# Mutating a minibinder against Endonuclease III

The target is Endonuclease III, a DNA repair enzyme, from Novispirillaceae; the sequence used here may be just one domain.

Target sequence: MAGWIRDPHQLPDAPGAYVLRMVFGFPVPLPPRFAEAHGAALEPGTYLYCGSARGGGGLRARCGRHLAVDKPRRWHVDWLTTAAGDTAVWPVAGGDECALRGALTVAGAAAPVPGFGSSDCRRCPAHLLRWPDAAADVTSVLAGLTSDGG

Starting minibinder, 94 residues: MNKFKIPLSYVYSAFNVAYKILENEDRKKLFDIFKKGQKAESKKQIEDALKDVAELLLKKYSIEELEKLGEKHAISEKERKGFKLMIEVYKESQ

Folding the sequences together gives this model.
Amino acid sequence: MAGWIRDPHQLPDAPGAYVLRMVFGFPVPLPPRFAEAHGAALEPGTYLYCGSARGGGGLRARCGRHLAVDKPRRWHVDWLTTAAGDTAVWPVAGGDECALRGALTVAGAAAPVPGFGSSDCRRCPAHLLRWPDAAADVTSVLAGLTSDGG
Amino acid sequence: MNKFKIPLSYVYSAFNVAYKILENEDRKKLFDIFKKGQKAESKKQIEDALKDVAELLLKKYSIEELEKLGEKHAISEKERKGFKLMIEVYKESQ
Repeated sequence: MAGWIRDPHQLPDAPGAYVLRMVFGFPVPLPPRFAEAHGAALEPGTYLYCGSARGGGGLRARCGRHLAVDKPRRWHVDWLTTAAGDTAVWPVAGGDECALRGALTVAGAAAPVPGFGSSDCRRCPAHLLRWPDAAADVTSVLAGLTSDGG
Repeated sequence: MNKFKIPLSYVYSAFNVAYKILENEDRKKLFDIFKKGQKAESKKQIEDALKDVAELLLKKYSIEELEKLGEKHAISEKERKGFKLMIEVYKESQ
């Protein structure tokens, strides 16, 4: 059943898209490249990263990495997941990350770091979104976008 | 028996919880410790950063109070473990 997953063993072993939710209780440092360009930390709050897992290992491998406590920081998003006080993943088997990003933007999320996570994406300005503090629960938006795929 | 690594996620978690416990002026001191710690190149420098956070908190709270505040303010198992790790690093440095 669809929902927020914190335990990697519950992730589907299939390709798809996902929404990574990160909660920050402390101002979030950006990876060096973005920190040099922007010079600012992200404010505390709830952030959403829209990604895909099309390669070997599928959603379980990719999202499992996001949920891991001890890992090298190889991807830009690793800097954020390492700093987050809470991480959870909403997998969407067979889904499209740009569609997820678009729907979340319509629902009120904004992209505080232009270009983050979208270096080779021609359709999206950024894959990192900030969920507004006063908005309705993002869970209902995602539930409306996803279907029971088992 | 094993050499322990201090996962960077637990270090950030200790700062996350400390930030929730501290107020305005002490948050500035916490941020200064954080910026210095971002330049850490060794396990010892990371441990020193955690000890500095613990010392800042201990100016206002006992260890017993910090254990309770950590449970109150942590939002995840990662935050609970990271804050406890900071306290243990401090205790081992005595």

The target site includes a hydrophobic loop around Phe26, a second loop bearing Val69, Asp70 and Arg73, and a stretch from Thr81 to Asp86 where a helix gives way to a strand. All structures and binding effects below are computed, and none has been measured.

## Y12R

Predicted annotation for Y12R: strongly affinity-reducing. Binder Tyr12, in helix 1, rests against target Thr82 and Ala83. With arginine, the binder cannot be placed reliably, perhaps because this small, uncharged patch suits a ring better than a flexible, charged chain. Tyrosine stays.

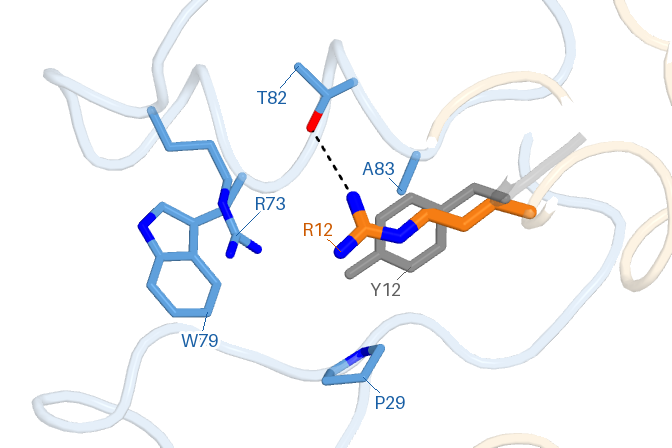
Y12R near target Arg73, Thr82 and Ala83, with the old side chain gray, the new one orange and target residues blue. In every panel, a dashed line is a polar contact in that particular model; the text counts only contacts that most of the models share.

## P7V

Against the target, the P7V variant is predicted to perform better than the starting design. Binder Pro7, in a loop, touches only target Val69. Valine also reaches target Asp70, and binder Lys78 gains contact with Val69. Removing proline's constraint may let the loop settle more closely. P7V is carried forward.

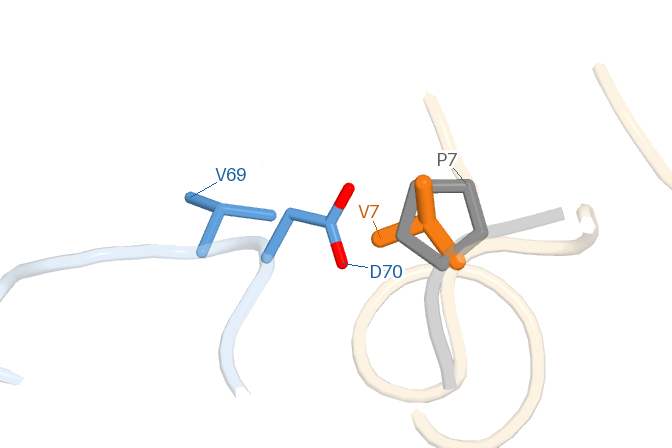
P7V beside target Val69 and Asp70.

## V7A+L30A

Should the binder carry V7A+L30A, its affinity is expected to fall sharply. Binder position 7 loses target Val69 and Asp70, while position 30, in helix 2, loses target Phe26. Alanine is probably too short to reach, though the cost cannot be divided between the mutations. Neither is kept.

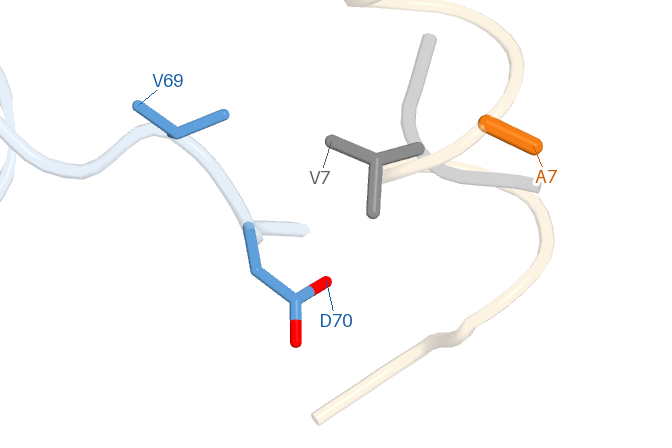
V7A beside target Val69 and Asp70.

## K5H

The modeled effect of K5H on binding is about neutral. Binder Lys5, in a loop, has no stable partner, whereas histidine hydrogen-bonds to target Asp70. An exposed hydrogen bond may gain little because it replaces bonds to water. The best design so far still carries only P7V.

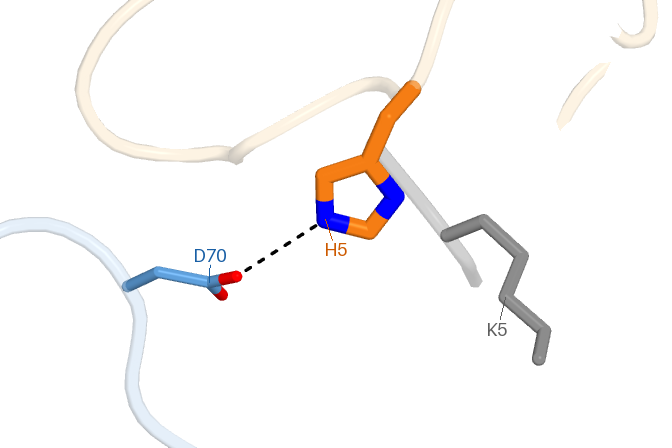
K5H near target Asp70, with the old binder laid onto the new pose.

## E79H

Predicted annotation for E79H: strongly affinity-reducing. Binder Glu79, in helix 5, lies against target Gly85. The histidine variant yields no trustworthy complex, and that modest original contact does not explain so large a loss. Glutamate stays.

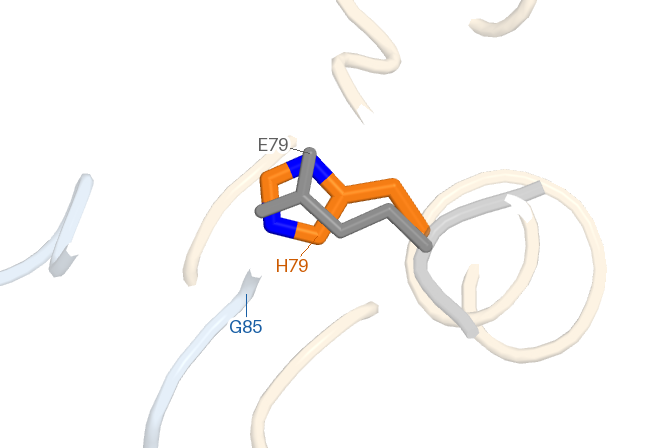
E79H beside target Gly85.

## L8D+S76Y

The L8D+S76Y variant is predicted to perform far worse than the best design so far. Binder Leu8, in helix 1, grazes target Arg73 and Thr82; aspartate instead puts negative charge near target Asp70. In a binder loop, Tyr76 lies against target Val23, Gly85 and Asp86 but lacks serine's hydrogen bond to the Gly85 backbone. Repulsion, the missing bond or both could be responsible. The pair is dropped.

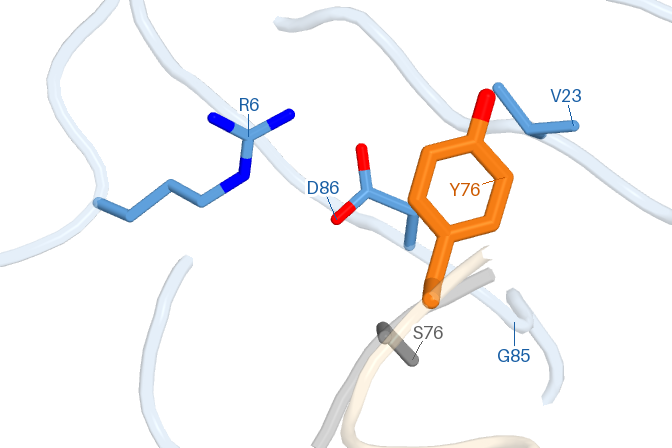
S76Y among target Arg6, Val23, Gly85 and Asp86.

## K78D

Should the binder carry K78D, its computed affinity falls steeply. Binder Lys78, in helix 5, hydrogen-bonds to the backbone of target Thr81 and Ala84. Exposed carbonyl oxygens at a helix end generally welcome positive charge, so a short, negative aspartate is probably a poor match. The variant has no dependable binding arrangement, and lysine stays.

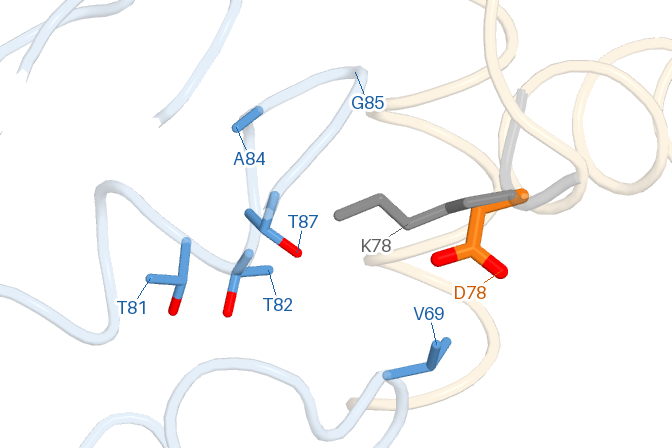
K78D laid onto the earlier design's pose, near target Val69, Thr81, Ala84 and Gly85.

## L30M

The predicted effect of L30M on binding is negative. Either side chain meets target Phe26 from helix 2. However, binder Phe31 shifts from target Phe26 to Pro29, and binder Ser9 and Lys78 lose backbone bonds to target Thr82 and Thr81, respectively. These losses may outweigh new contacts from binder Asn16. Leucine stays.

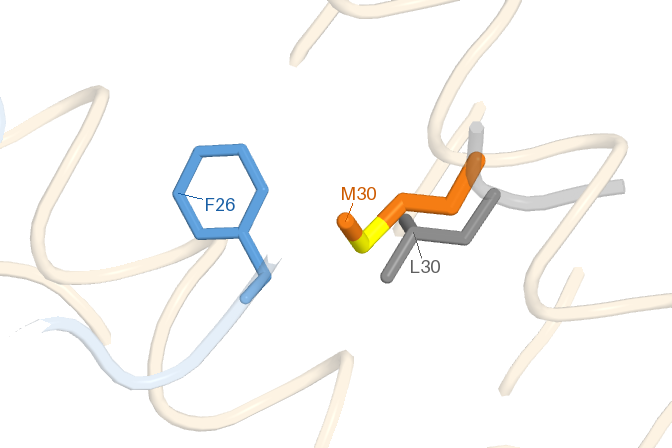
L30M beside target Phe26.

## V7R+I75H

Predicted annotation for V7R+I75H: strongly affinity-reducing. Binder Val7 contacts target Val69 and Asp70, while binder Ile75, in another loop, covers target Val23, Gly85 and Asp86. Making both more polar may disrupt that packing, but the resulting complex is too uncertain to show how. Neither is kept.

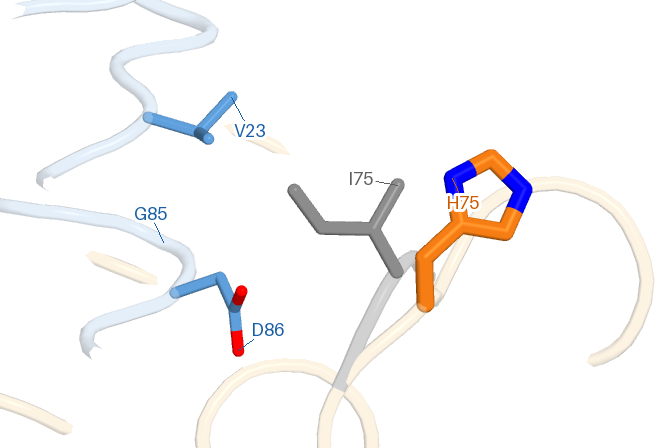
I75H laid onto the earlier design's pose, near target Val23, Gly85 and Asp86.

## K5H+Y12F

The K5H+Y12F variant is predicted to outperform the best design so far. Binder His5 brushes target Asp70. Binder Phe12 gives up tyrosine's hydrogen bond to target Arg73 and only skims Arg73, Thr82 and Ala83. Elsewhere, binder Asn16 gains a bond to the target Gly25 backbone, and binder Phe31 reaches target Pro29 and Ala41.

Since K5H alone is about neutral, the gain plausibly comes from Y12F or from the combination, perhaps by reseating the binder. Both mutations join P7V.

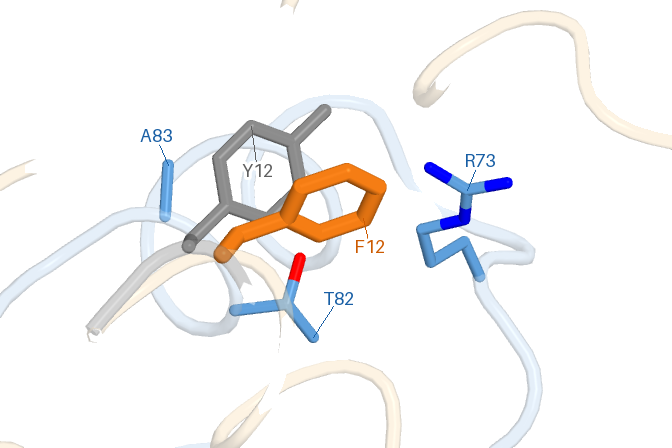
Y12F near target Arg73, Thr82 and Ala83.

## F15M

Should the binder carry F15M, its affinity is expected to rise. Both side chains meet target Phe26 from helix 1. With methionine, binder Leu8 settles onto target Thr82, and binder Phe12 onto Thr82 and Ala83, although binder Ser9 loses its bond to the target Val69 backbone. A flexible chain may let the helix sit better than a rigid ring does. F15M is carried forward.

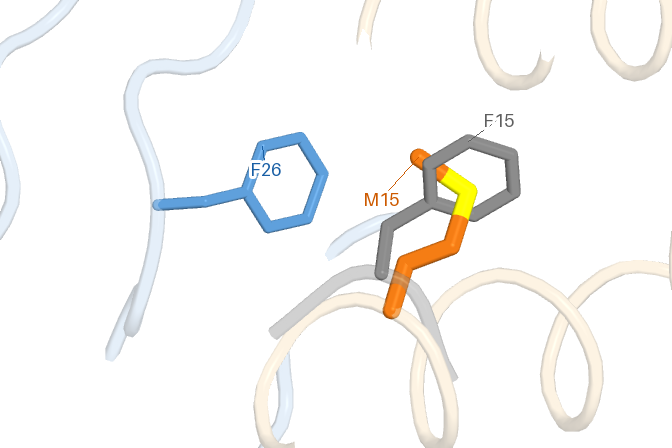
F15M beside target Phe26.

## V7L+I46L

The computed effect of V7L+I46L on binding is negative. Binder Leu7 loses valine's contacts with target Val69 and Asp70, and binder His5 trades its hydrogen bond to Asp70 for packing along that target loop. Binder position 46, in helix 3, has no lasting target contact either way. This points toward V7L, though I46L could affect the fold. Both are dropped.

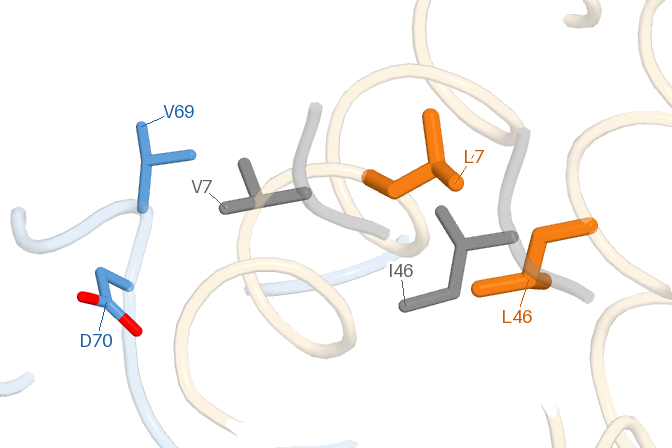
V7L+I46L, with target Val69 and Asp70.

## Y10I+Q38E

Predicted annotation for Y10I+Q38E: strongly affinity-reducing. In binder helix 1, Ile10 loses tyrosine's contact with target Val69. In helix 2, Glu38 keeps glutamine's partners, target Arg73 and Trp79, and forms a salt bridge with Arg73. Meanwhile, binder Val7 and Ser9 lose contacts with the target Val69 loop. Disturbing that region may outweigh the salt bridge, but neither mutation is tested alone. The pair is dropped.

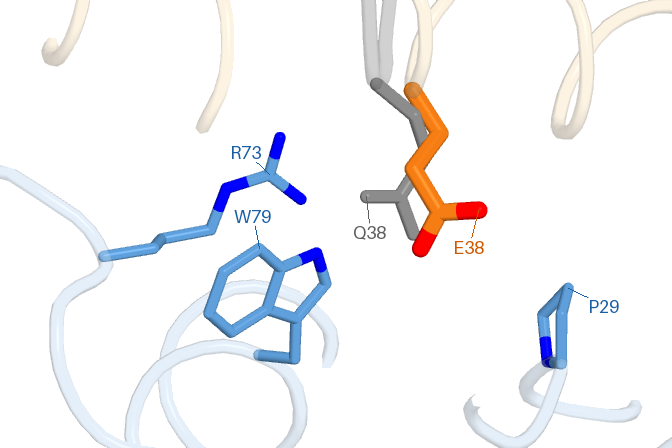
Q38E near target Pro29, Arg73 and Trp79.

## V7F

The V7F variant is predicted to perform far worse than the best design so far. Despite its size, binder Phe7 fails to hold target Val69 and Asp70, and binder His5 again loses its hydrogen bond to Asp70. The ring probably cannot fit where compact valine does. Valine stays.

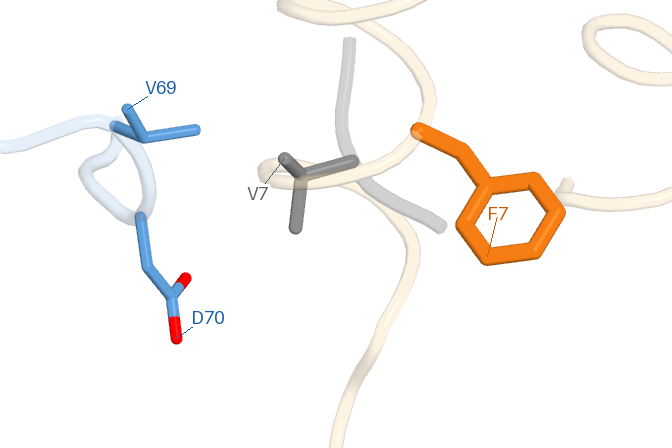
V7F beside target Val69 and Asp70.

## L8I

Should the binder carry L8I, its modeled affinity holds roughly steady. Binder position 8 loses target Thr82, while binder Ser9 regains its bond to the target Val69 backbone and binder Lys78 touches Val69 again. These changes may cancel. Leucine stays.

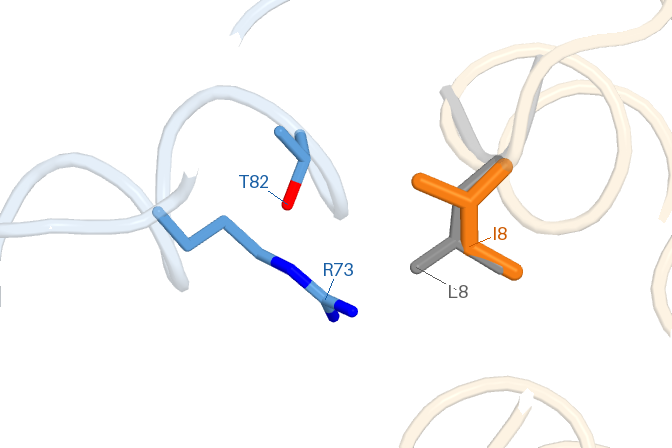
L8I near target Arg73 and Thr82.

## N16E+I75H

The predicted effect of N16E+I75H on binding is strongly negative. In binder helix 1, Asn16 hydrogen-bonds to the backbones of target Gly25 and Ala83; the longer glutamate keeps the bond to Gly25 but not to Ala83. Binder His75 loses isoleucine's packing against target Val23 and Asp86. Either loss could matter, and neither mutation is kept.

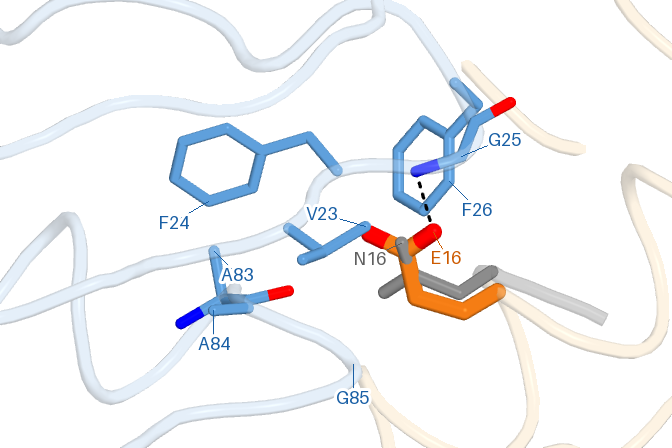
N16E among target Phe24, Gly25, Phe26, Ala83 and Gly85.

## The final design: K5H+P7V+Y12F+F15M

The best design overall is predicted to bind far better than the start, with a confidently modeled interface.

Final sequence: MNKFHIVLSYVFSAMNVAYKILENEDRKKLFDIFKKGQKAESKKQIEDALKDVAELLLKKYSIEELEKLGEKHAISEKERKGFKLMIEVYKESQ

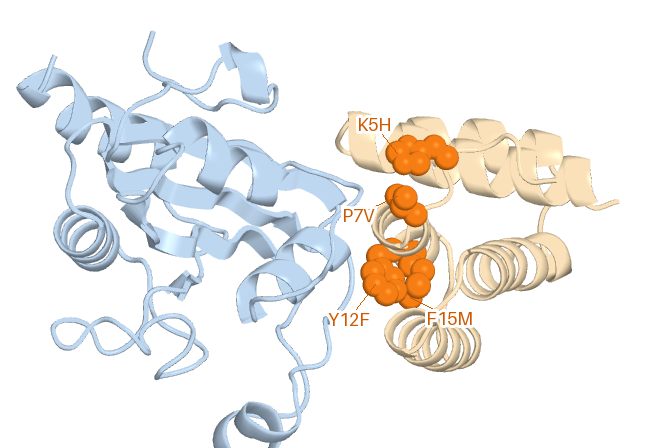
The final complex, with the target pale blue, the binder pale orange and the side chains of K5H+P7V+Y12F+F15M as orange spheres.

## What this target wants from a binder

The predictions favor hydrophobic side chains of the right shape. Against target Val69 and Asp70, binder position 7 does best with valine, flanked by His5, Ser9 and Tyr10. Target Thr82 and Ala83 suit an uncharged ring at binder position 12, while position 8 accepts leucine or isoleucine. The target Phe26 loop favors binder Met15 alongside the aromatic Tyr19, Phe31 and Phe34, with leucine preferred to methionine at position 30.

The favored polar contacts mostly reach the target's backbone: binder Asn16 bridges target Gly25 and Ala83, binder Ser76 bonds to target Gly85, and the binder's positive Lys78 meets target Thr81 and Ala84. The best design also retains its own Gln38, Ile75 and Glu79.

The predictions argue against phenylalanine at binder position 7, arginine at 12, aspartate at 78 and histidine at 79. Aspartate at 8 and histidine at 75 are suspect too, though tried only in pairs. Throughout, they favor preserving the fit of the whole interface over adding an isolated hydrogen bond or salt bridge.